# Side-chain changes in a minibinder against a Ramlibacter HutD family protein

Target, a HutD family protein from Ramlibacter: MNWQLVDLDAIVPQPWRNGRGMTRELLALPDAESWRIRMSVADITAACNFSRFDGVERWFAVVDGGGVVLHTQGKERLLTRADPPLNFDGASPVHCTLFVDSTRDFNLMAPPGRAQMWRVRGRRSFSASEGQLLAVYCHRELAQLETAGQRFEVPPRHLAWVQLDQAVAGTLVSDHALWMEVSP

Starting binder: RRRFSRRQLAIIALLYRHLRARGMPLSTEIEFRGHTYTLRELRRFAREYRRRNRNNDDDFDFDDDFFER

Co-folded model of the target and the binder:
């Protein structure tokens, strides 16, 4: 089992055409041009509309900064690091304003019904099947992963991910991490 | 009736000001911590916060854990 480790700080941020933010792509499967699964960290520095993606389910979580107020589905929603990840249809219109100041946010895009994202504070046991993708992202904190007789650390501002070729079980321990599971 | 902590009331007061600065009507629906409120209801909570904090000098920088309570 070969977990891959991606350092956010090693990725050159790509400015948005509208100038209201920047994105660092952590993972795009099968590739950047034809991805079906994408994980990224965005910096939002001004009010903006989210890009729309047909046929995509999106998970959004604030990982740093002052958070956002999103207008979606007729409601205003405050999202900060204290709030659960938000799941929504990638084609839905979303307007974003900054709550306090700029914000940094983790995004997971996948085919509908395939992805789950949770915040983990403390300990999370997991079991997963062959073909699943597992991922953990830490922004300020670190995480310890124990699985398949191995133990390793996920540092701050890193994504760790694996595409499973067999069933596994394990434990994630962190003061605050994002845990993600994507079904085949 | 839901009771808010002092930090939660401070967040509500900021959220109220944010939405009013955007010109949102008092009938605007806001989801906060899993519950839906109108902006009118947030105004009531923001007034309660202001009464409890007499000087309105709570523009201090929030610490890293402020939003996690």
């Amino acid at each position: 089992m070969n977990w891959q480790l991606v350092d956010l700080d090693a990725i050159v941020p790509q400015p948005w055409r509208n100038g209201r933010g920047m994105t660092r792509e952590l993972l795009a499967l099968p590739d950047a041009e034809s991805w079906r699964i994408r994980m990224s960290v965005a910096d939002i520095t001004a009010a903006c509309n989210f890009s729309r993606f047909d046929g995509v389910e999106r998970w959004f979580a604030v990982v740093d900064g002052g958070g956002v107020v999103l207008h979606t589905q007729g409601k205003e929603r405050l999202l900060t690091r204290a709030d659960p990840p938000l799941n929504f249809d990638g084609a839905s219109p979303v307007h974003c304003t900054l709550f306090v100041d700029s914000t940094r946010d983790f995004n997971l895009m996948a085919p509908p019904g395939r992805a789950q994202m949770w915040r983990v504070r403390g300990r999370r046991s997991f079991s997963a099947s062959e073909g699943q993708l597992l991922a953990v992202y830490c922004h300020r904190e670190l995480a310890q992963l124990e699985t398949a007789g191995q133990r390793f650390e996920v540092p701050p501002r890193h994504l760790a991910w694996v595409q499973l070729d067999q069933a596994v079980a394990g434990t994630l321990v962190s003061d605050h991490a994002l845990w993600m599971e994507v079904s085949p | 009736r839901r009771r808010f902590s002092r930090r939660q009331l401070a967040i509500i007061a900021l959220l109220y000001r944010h939405l009013r600065a955007r010109g949102m009507p008092l009938s605007t629906e806001i989801e906060f911590r899993g519950h839906t409120y109108t902006l009118r209801e947030l105004r009531r909570f923001a007034r309660e916060y202001r009464r409890r904090n007499r000087n309105n000098d709570d523009d201090f920088d929030f610490d890293d854990d402020f939003f996690e309570r």

All structures and outcomes were predicted rather than measured, and may not reflect real binding.

## 1. Arg22→Lys/Arg33→Gln/Asp64→Gln/Glu68→Arg

Binder Arg22 contacted target Glu76 and Thr97, while Arg33 paired with target Asp83. Asp64 hydrogen-bonded through backbone to target Arg140, and Glu68 engaged target Arg81, Arg121, Ala82 and His176.

The predicted result was a loss of binding relative to the starting design. Lys22 preserved its contacts, but the other three residues only grazed the target. Forfeiting the salt bridges at binder positions 33 and 68 probably contributed.

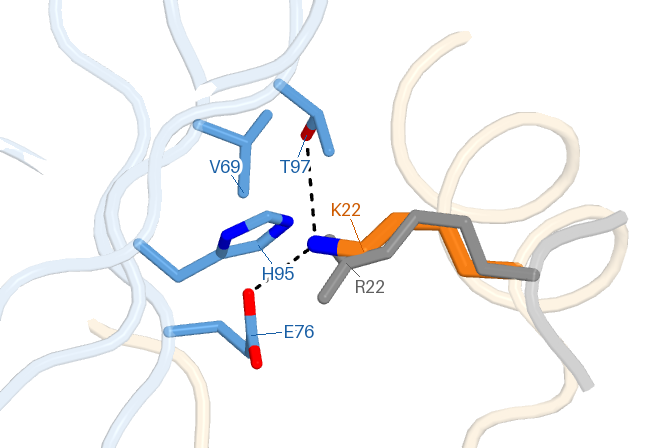
Arg22→Lys near target Val69, Glu76, His95 and Thr97, with the old side chain gray, the new one orange and target residues blue. Only one of the repeated predictions is pictured each time, with dashes for its possible hydrogen bonds; only those that persist from model to model count as bonds in the text.

## 2. Leu15→Ile/Met24→Asp/Glu29→Asp/Glu31→Arg

Helical Leu15 packed against target Leu78 and Phe99, and loop residue Met24 against target Glu76. Glu29 and Glu31, in the binder's first strand, made backbone hydrogen bonds to Glu76, and Glu31 also paired with target Arg77.

With these changes, predicted binding fell sharply, and the binder could not be placed reliably. Charge repulsion was one plausible cause, since Asp24 would face target Glu76 and Arg31 would face target Arg77.

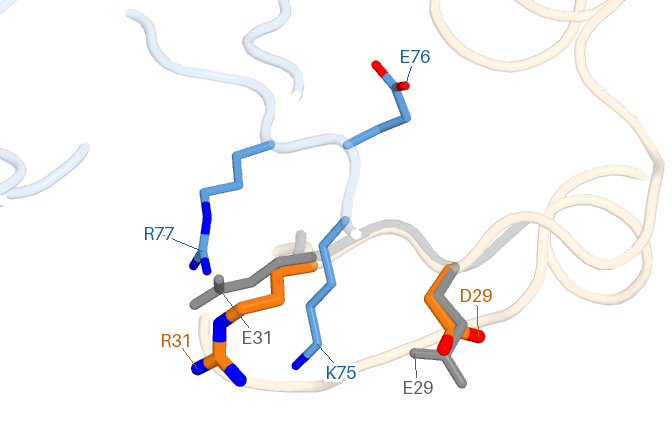
Glu31→Arg/Glu29→Asp, overlaid on the earlier pose, beside target Lys75, Glu76 and Arg77.

## 3. Met24→Lys/Ile30→Val/Glu68→Asp

Met24 and strand residue Ile30 both rested on target Glu76. Near the binder's C terminus, Glu68 formed salt bridges with target Arg81 and Arg121.

Binding was computed to improve, and this variant became the current lead. Lys24 added a salt bridge to Glu76, although binder Arg22 lost its bonds to Glu76 and Thr97. Val30 kept its packing, Asp68 kept both bridges, and binder Glu31 gained a backbone hydrogen bond to target Leu78. The fuller strand pairing and new charge pair may have helped, but neither was isolated.

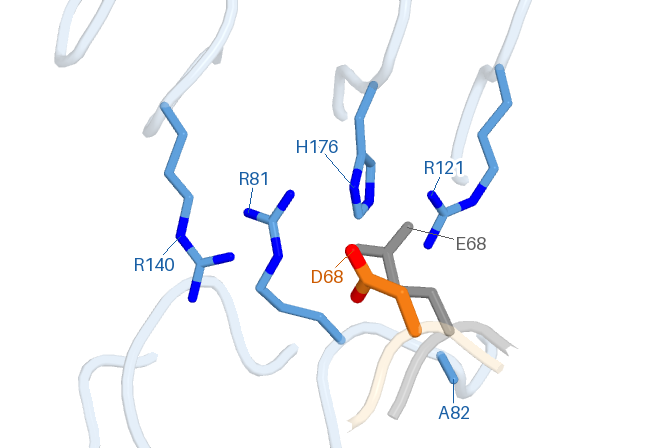
Glu68→Asp near target Arg81, Ala82, Arg121, Arg140 and His176.

## 4. Glu29→Phe/Glu31→Gln/Arg33→Glu/Phe67→Ala

Glu29 and Glu31 paired with the target strand, while Glu31 and Arg33 bridged to target Arg77 and Asp83, respectively. Phe67 packed on target Gly66, Thr80, Phe99 and Val100.

Swapping in these residues gave a much weaker predicted binder. Strand pairing survived and Gln31 hydrogen-bonded to Arg77, but Ala67 had no stable contact and Glu33 scarcely reached Asp83. Lost aromatic packing and an acid placed near Asp83 were likely costs.

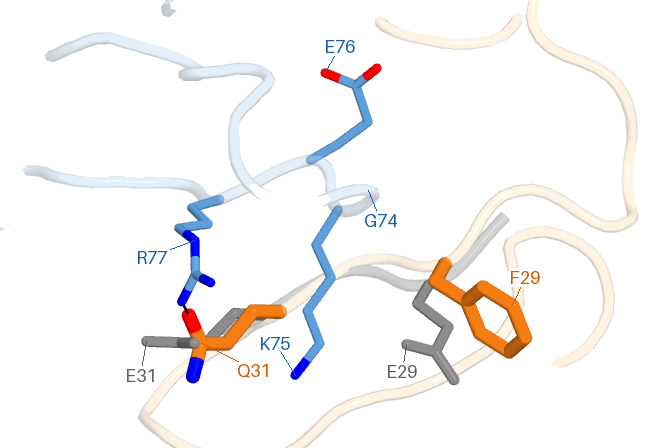
Glu31→Gln/Glu29→Phe beside target Gly74, Lys75, Glu76 and Arg77.

## 5. Ile11→Gln/Glu31→Val/Thr36→Asp/Phe62→Val

Ile11 and Phe62 packed on target Phe99 and Val100, respectively. Glu31 bridged to target Arg77, and Thr36, in the binder's second strand, hydrogen-bonded to target Lys75.

Adding these changes was expected to tighten binding, and the variant became the current lead. Val31 kept the backbone bonds and packed against Lys75 and Arg77, while Asp36 formed a salt bridge with Lys75. Valine favors strands and can cover the aliphatic stems of basic residues. Together, these features may have outweighed the diminished contacts at binder positions 11, 62 and 64.

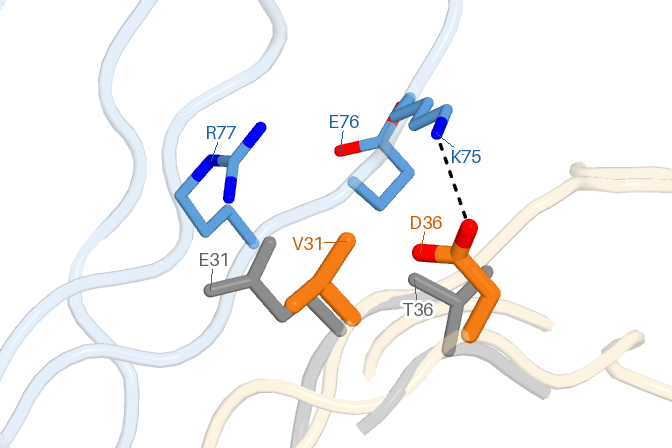
Glu31→Val/Thr36→Asp beside target Lys75, Glu76 and Arg77.

## 6. Glu29→Asn/Phe32→Ile/Arg33→Lys/Asp36→Gln

Glu29 bonded to the backbone of target Glu76, and Phe32 packed on target Leu78. Arg33 and Asp36 paired with target Asp83 and Lys75.

In the prediction, this combination appeared to compromise binding severely. Asn29 and Lys33 kept those bonds, but Ile32 only brushed Leu78, Gln36 replaced a salt bridge with a hydrogen bond, and binder His18 left target Phe99. Poorer hydrophobic coverage and the lost charge pair probably both mattered.

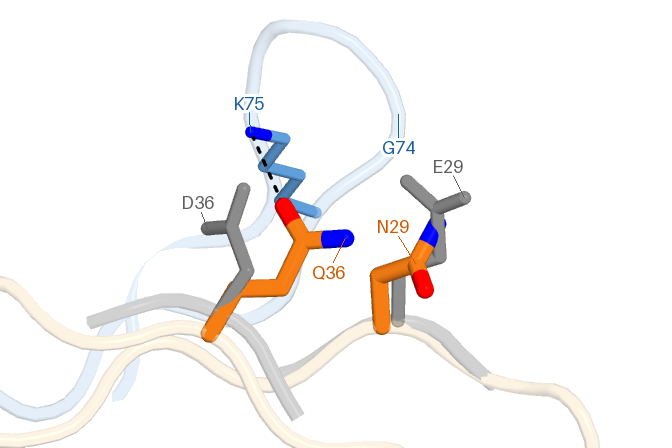
Glu29→Asn/Asp36→Gln near target Gly74 and Lys75.

## 7. Leu15→Ser/His18→Gln/Val31→Thr/Asp36→Ala

Leu15 covered target Leu78 and Phe99, while His18 packed on target Val69 and Phe99 and hydrogen-bonded to Thr97. Val31 and Asp36 both engaged target Lys75.

The modelled result was a large loss relative to the current lead, with no dependable pose. Ser15 would leave hydrophobic surface uncovered and Ala36 could not pair with lysine, but the individual effects were unresolved.

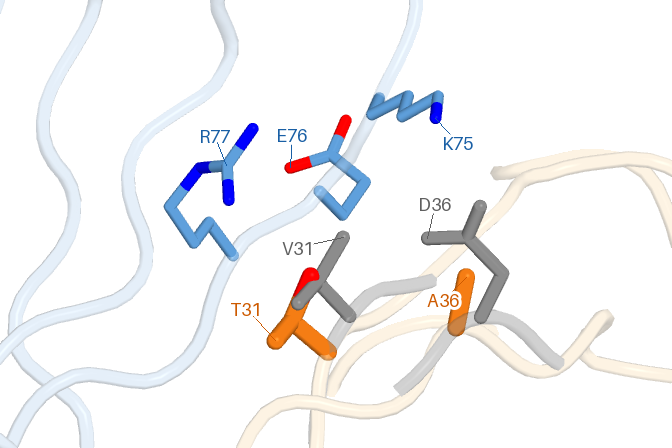
Val31→Thr/Asp36→Ala, overlaid on the earlier pose, beside target Lys75, Glu76 and Arg77.

## 8. Leu14→Ile/Arg22→Gln/Glu29→His/Arg33→Lys

Leu14 packed on target Phe99, and Arg22 lay only loosely against target Thr97 and Leu98. Glu29 paired with the target backbone, and Arg33 with target Asp83.

When these changes were made, predicted binding dropped steeply. The pose shifted: Ile14 stayed on Phe99, but Gln22 bonded to Asp83, Lys33 moved to target Val100, and His29 lost its backbone bond. This suggested disrupted strand pairing, with no single change clearly responsible.

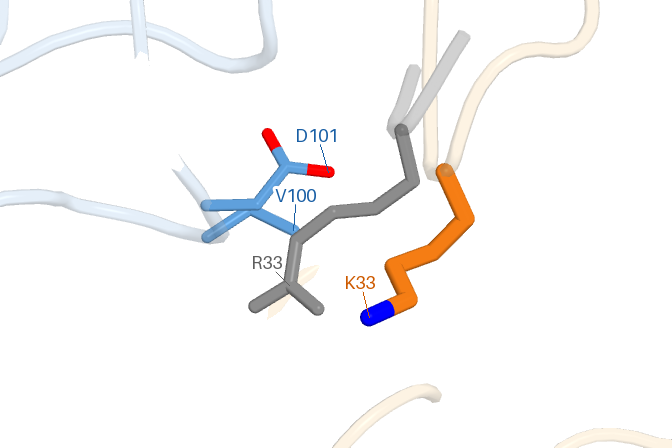
Arg33→Lys near target Val100 and Asp101, with the old binder overlaid on the new pose.

## 9. Arg7→Lys/Ser27→Thr/Phe60→Pro

Helical Arg7 and loop residues Ser27 and Phe60 had no persistent contact with the target.

Computed binding was essentially unchanged, and the current lead was retained. The replacements also made no lasting contacts, which probably explained why even proline was tolerated.

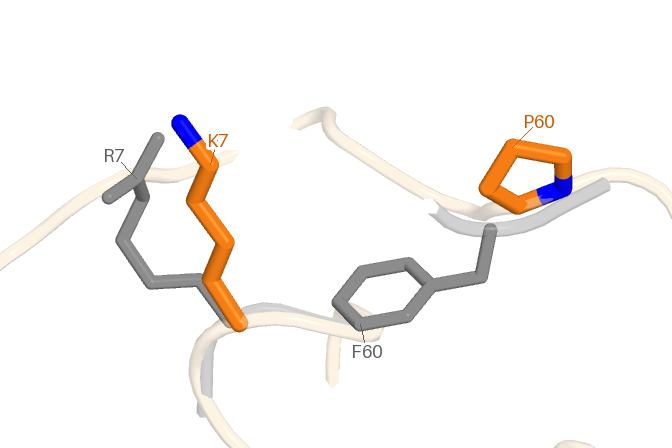
Arg7→Lys/Phe60→Pro, with no target residue near enough to draw.

## 10. Leu14→Met/Leu15→Val/Lys24→Ile/Glu29→Asp

Both leucines packed on target Phe99, and Leu15 also on Leu78. Lys24 and Glu29 bound the side chain and backbone of target Glu76, respectively.

The substitutions yielded a far weaker predicted binder. Val15 kept its partners and Asp29 its backbone bond, but Met14 left Phe99 and binder His18 left target Val69. Ile24 could only pack on Glu76, although binder Arg22 regained its bridge there. Looser helix packing was a plausible cause.

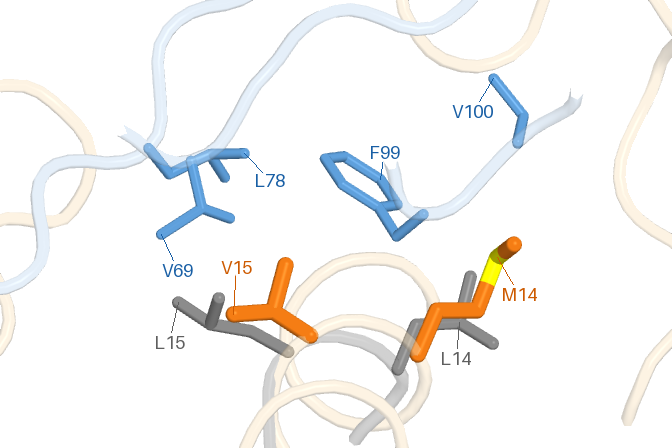
Leu15→Val/Leu14→Met near target Val69, Leu78, Phe99 and Val100.

## 11. His18→Trp/Phe32→Ile/Arg33→Tyr

His18 contacted target Val69, Thr97 and Phe99, Phe32 covered target Leu78, and Arg33 bridged to target Asp83.

These changes were expected to make binding much weaker. Trp18 packed on the same three residues but hydrogen-bonded to the Phe99 backbone instead of Thr97. Ile32 still touched Leu78, whereas Tyr33 hardly reached Asp83. Added bulk apparently did not compensate for the original polar bonds.

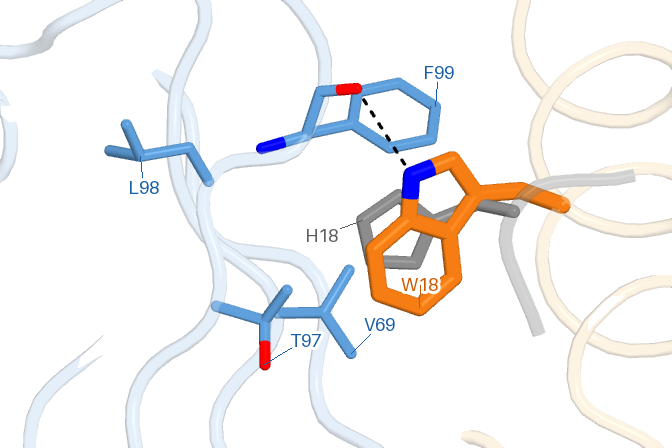
His18→Trp near target Val69, Thr97, Leu98 and Phe99.

## 12. Val31→Glu/Phe32→Leu/Asp36→Glu

Val31 lay against target Lys75 and Arg77, Phe32 against target Leu78, and Asp36 paired with Lys75.

The combination appeared to reduce predicted binding. Glu31 restored the Arg77 salt bridge but did not pack on Lys75. Leu32 and Glu36 kept their partners, while binder Arg33 lost its bridge to target Asp83. The result was consistent with valine suiting position 31 better, without proving it.

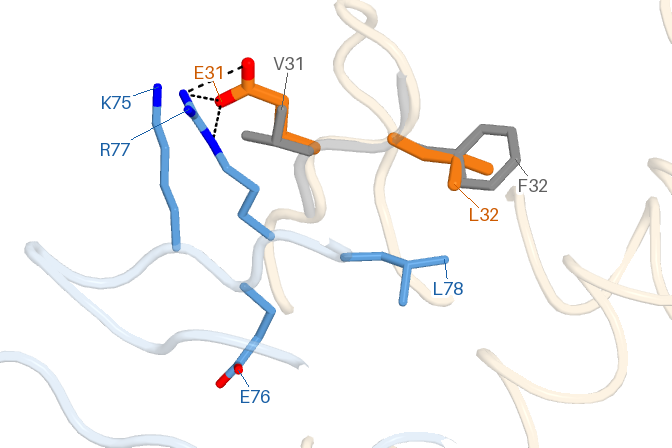
Val31→Glu/Phe32→Leu beside target Lys75, Glu76, Arg77 and Leu78.

## 13. Leu15→Val/His18→Phe/Asp68→Ser

Leu15 and His18 flanked target Phe99, with His18 also bonded to target Thr97. Asp68 now only skimmed target Arg140.

The computed result was a large loss against the current lead. Val15 still touched Leu78 and Phe99, and Ser68 made no stable contact. Phe18 packed on target Val69, Leu98 and Phe99 but could not hydrogen-bond to Thr97. That loss and the shorter, less helix-favoring valine were the likeliest causes.

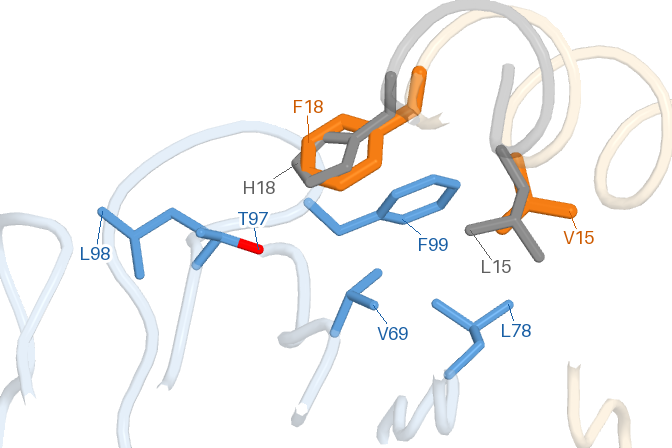
His18→Phe/Leu15→Val near target Val69, Leu78, Thr97, Leu98 and Phe99.

## 14. Val31→Ala/Asp36→Glu/Asp68→Val

Val31 packed on target Lys75 and Arg77, Asp36 bridged to Lys75, and Asp68 lightly touched target Arg140.

With these changes, modelled binding went down. Ala31 kept the backbone bonds and Arg77 contact but no longer reached Lys75. Glu36 retained the bridge, and Val68 had no lasting partner. As in variant 12, either reduced packing at position 31 or the longer acid at 36 could have been responsible.

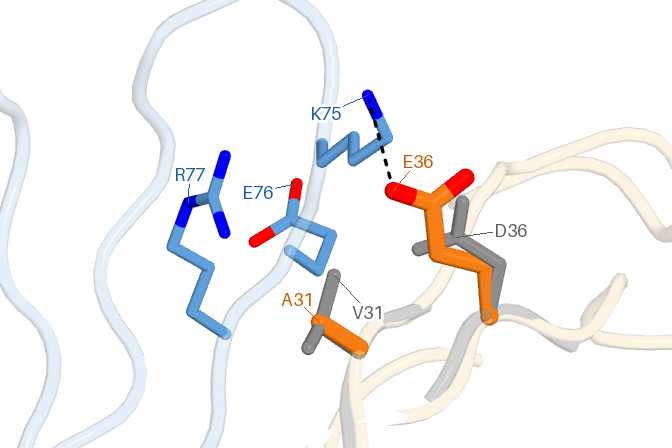
Val31→Ala/Asp36→Glu beside target Lys75, Glu76 and Arg77.

## 15. His18→Leu/Arg22→Leu/Lys24→His/Asp68→Tyr

His18 contacted target Val69, Thr97 and Phe99, and Lys24 paired with target Glu76. Arg22 and Asp68 made only marginal contacts.

Binding was predicted to weaken relative to the current lead. Leu18 retained only Phe99, and His24 packed on Glu76 without a salt bridge, while Leu22 and Tyr68 offered little or no contact. The missing polar bonds at positions 18 and 24 probably accounted for the decline.

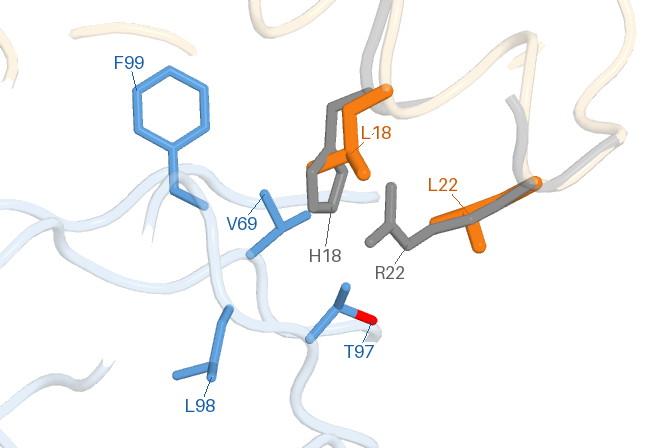
His18→Leu/Arg22→Leu near target Val69, Thr97, Leu98 and Phe99.

## 16. Leu15→Phe/Phe32→Met/Asp68→Pro

Leu15 and Phe32 shared target Leu78, with Leu15 also on Phe99. Asp68 sat loosely beside target Arg140.

Swapping these in left a much weaker predicted binder with no reliable pose. Phe15 may have crowded the hydrophobic patch, while Met32 removed an aromatic ring from it.

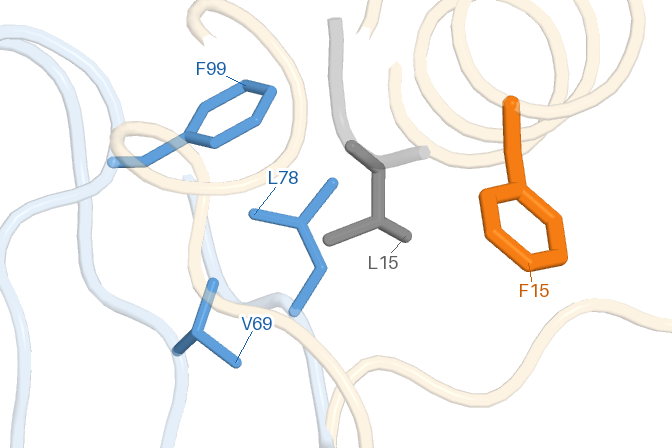
Leu15→Phe, overlaid on the earlier pose, near target Val69, Leu78 and Phe99.

## Final design and target preferences

Variant 5 was the best overall, carrying Ile11→Gln/Met24→Lys/Ile30→Val/Glu31→Val/Thr36→Asp/Phe62→Val/Glu68→Asp. It was predicted to bind far better than the start, through a confidently modelled interface.

Final binder: RRRFSRRQLAQIALLYRHLRARGKPLSTEVVFRGHDYTLRELRRFAREYRRRNRNNDDDFDVDDDFFDR

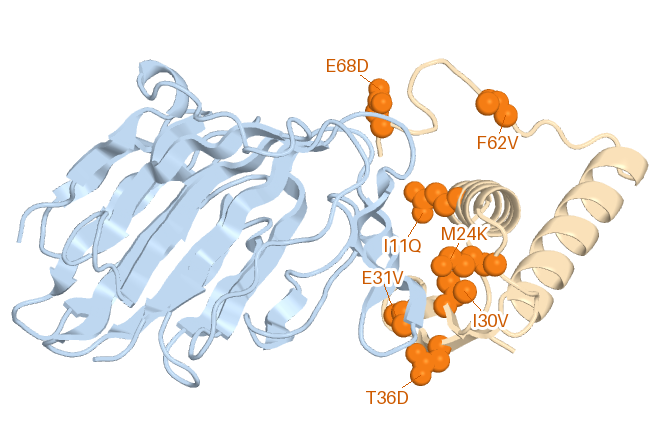
The final complex, with the target pale blue, the binder pale orange and side chains differing from the start as orange spheres.

Because changes were always combined, preferences at single positions remained inferences. The predictions favored hydrophobic coverage of target Leu78 and Phe99 by binder Leu14, Leu15 and Phe32, with His18 both packing and hydrogen-bonding to target Thr97. Binder residues 29 and 31 paired through their backbones with target Glu76 and Leu78, and a compact valine suited position 31. Leu19 packed on Glu76, and complementary charges completed the interface: binder Lys24, Arg33 and Asp36 faced target Glu76, Asp83 and Lys75, respectively.

The predictions disfavored placing like charges opposite these target residues, disturbing the strand pairing, or trading histidine's hydrogen bond for bulk. Every variant that replaced Leu15 fared much worse, whether the substitute was smaller, β-branched or aromatic, so the predictions favored keeping leucine there.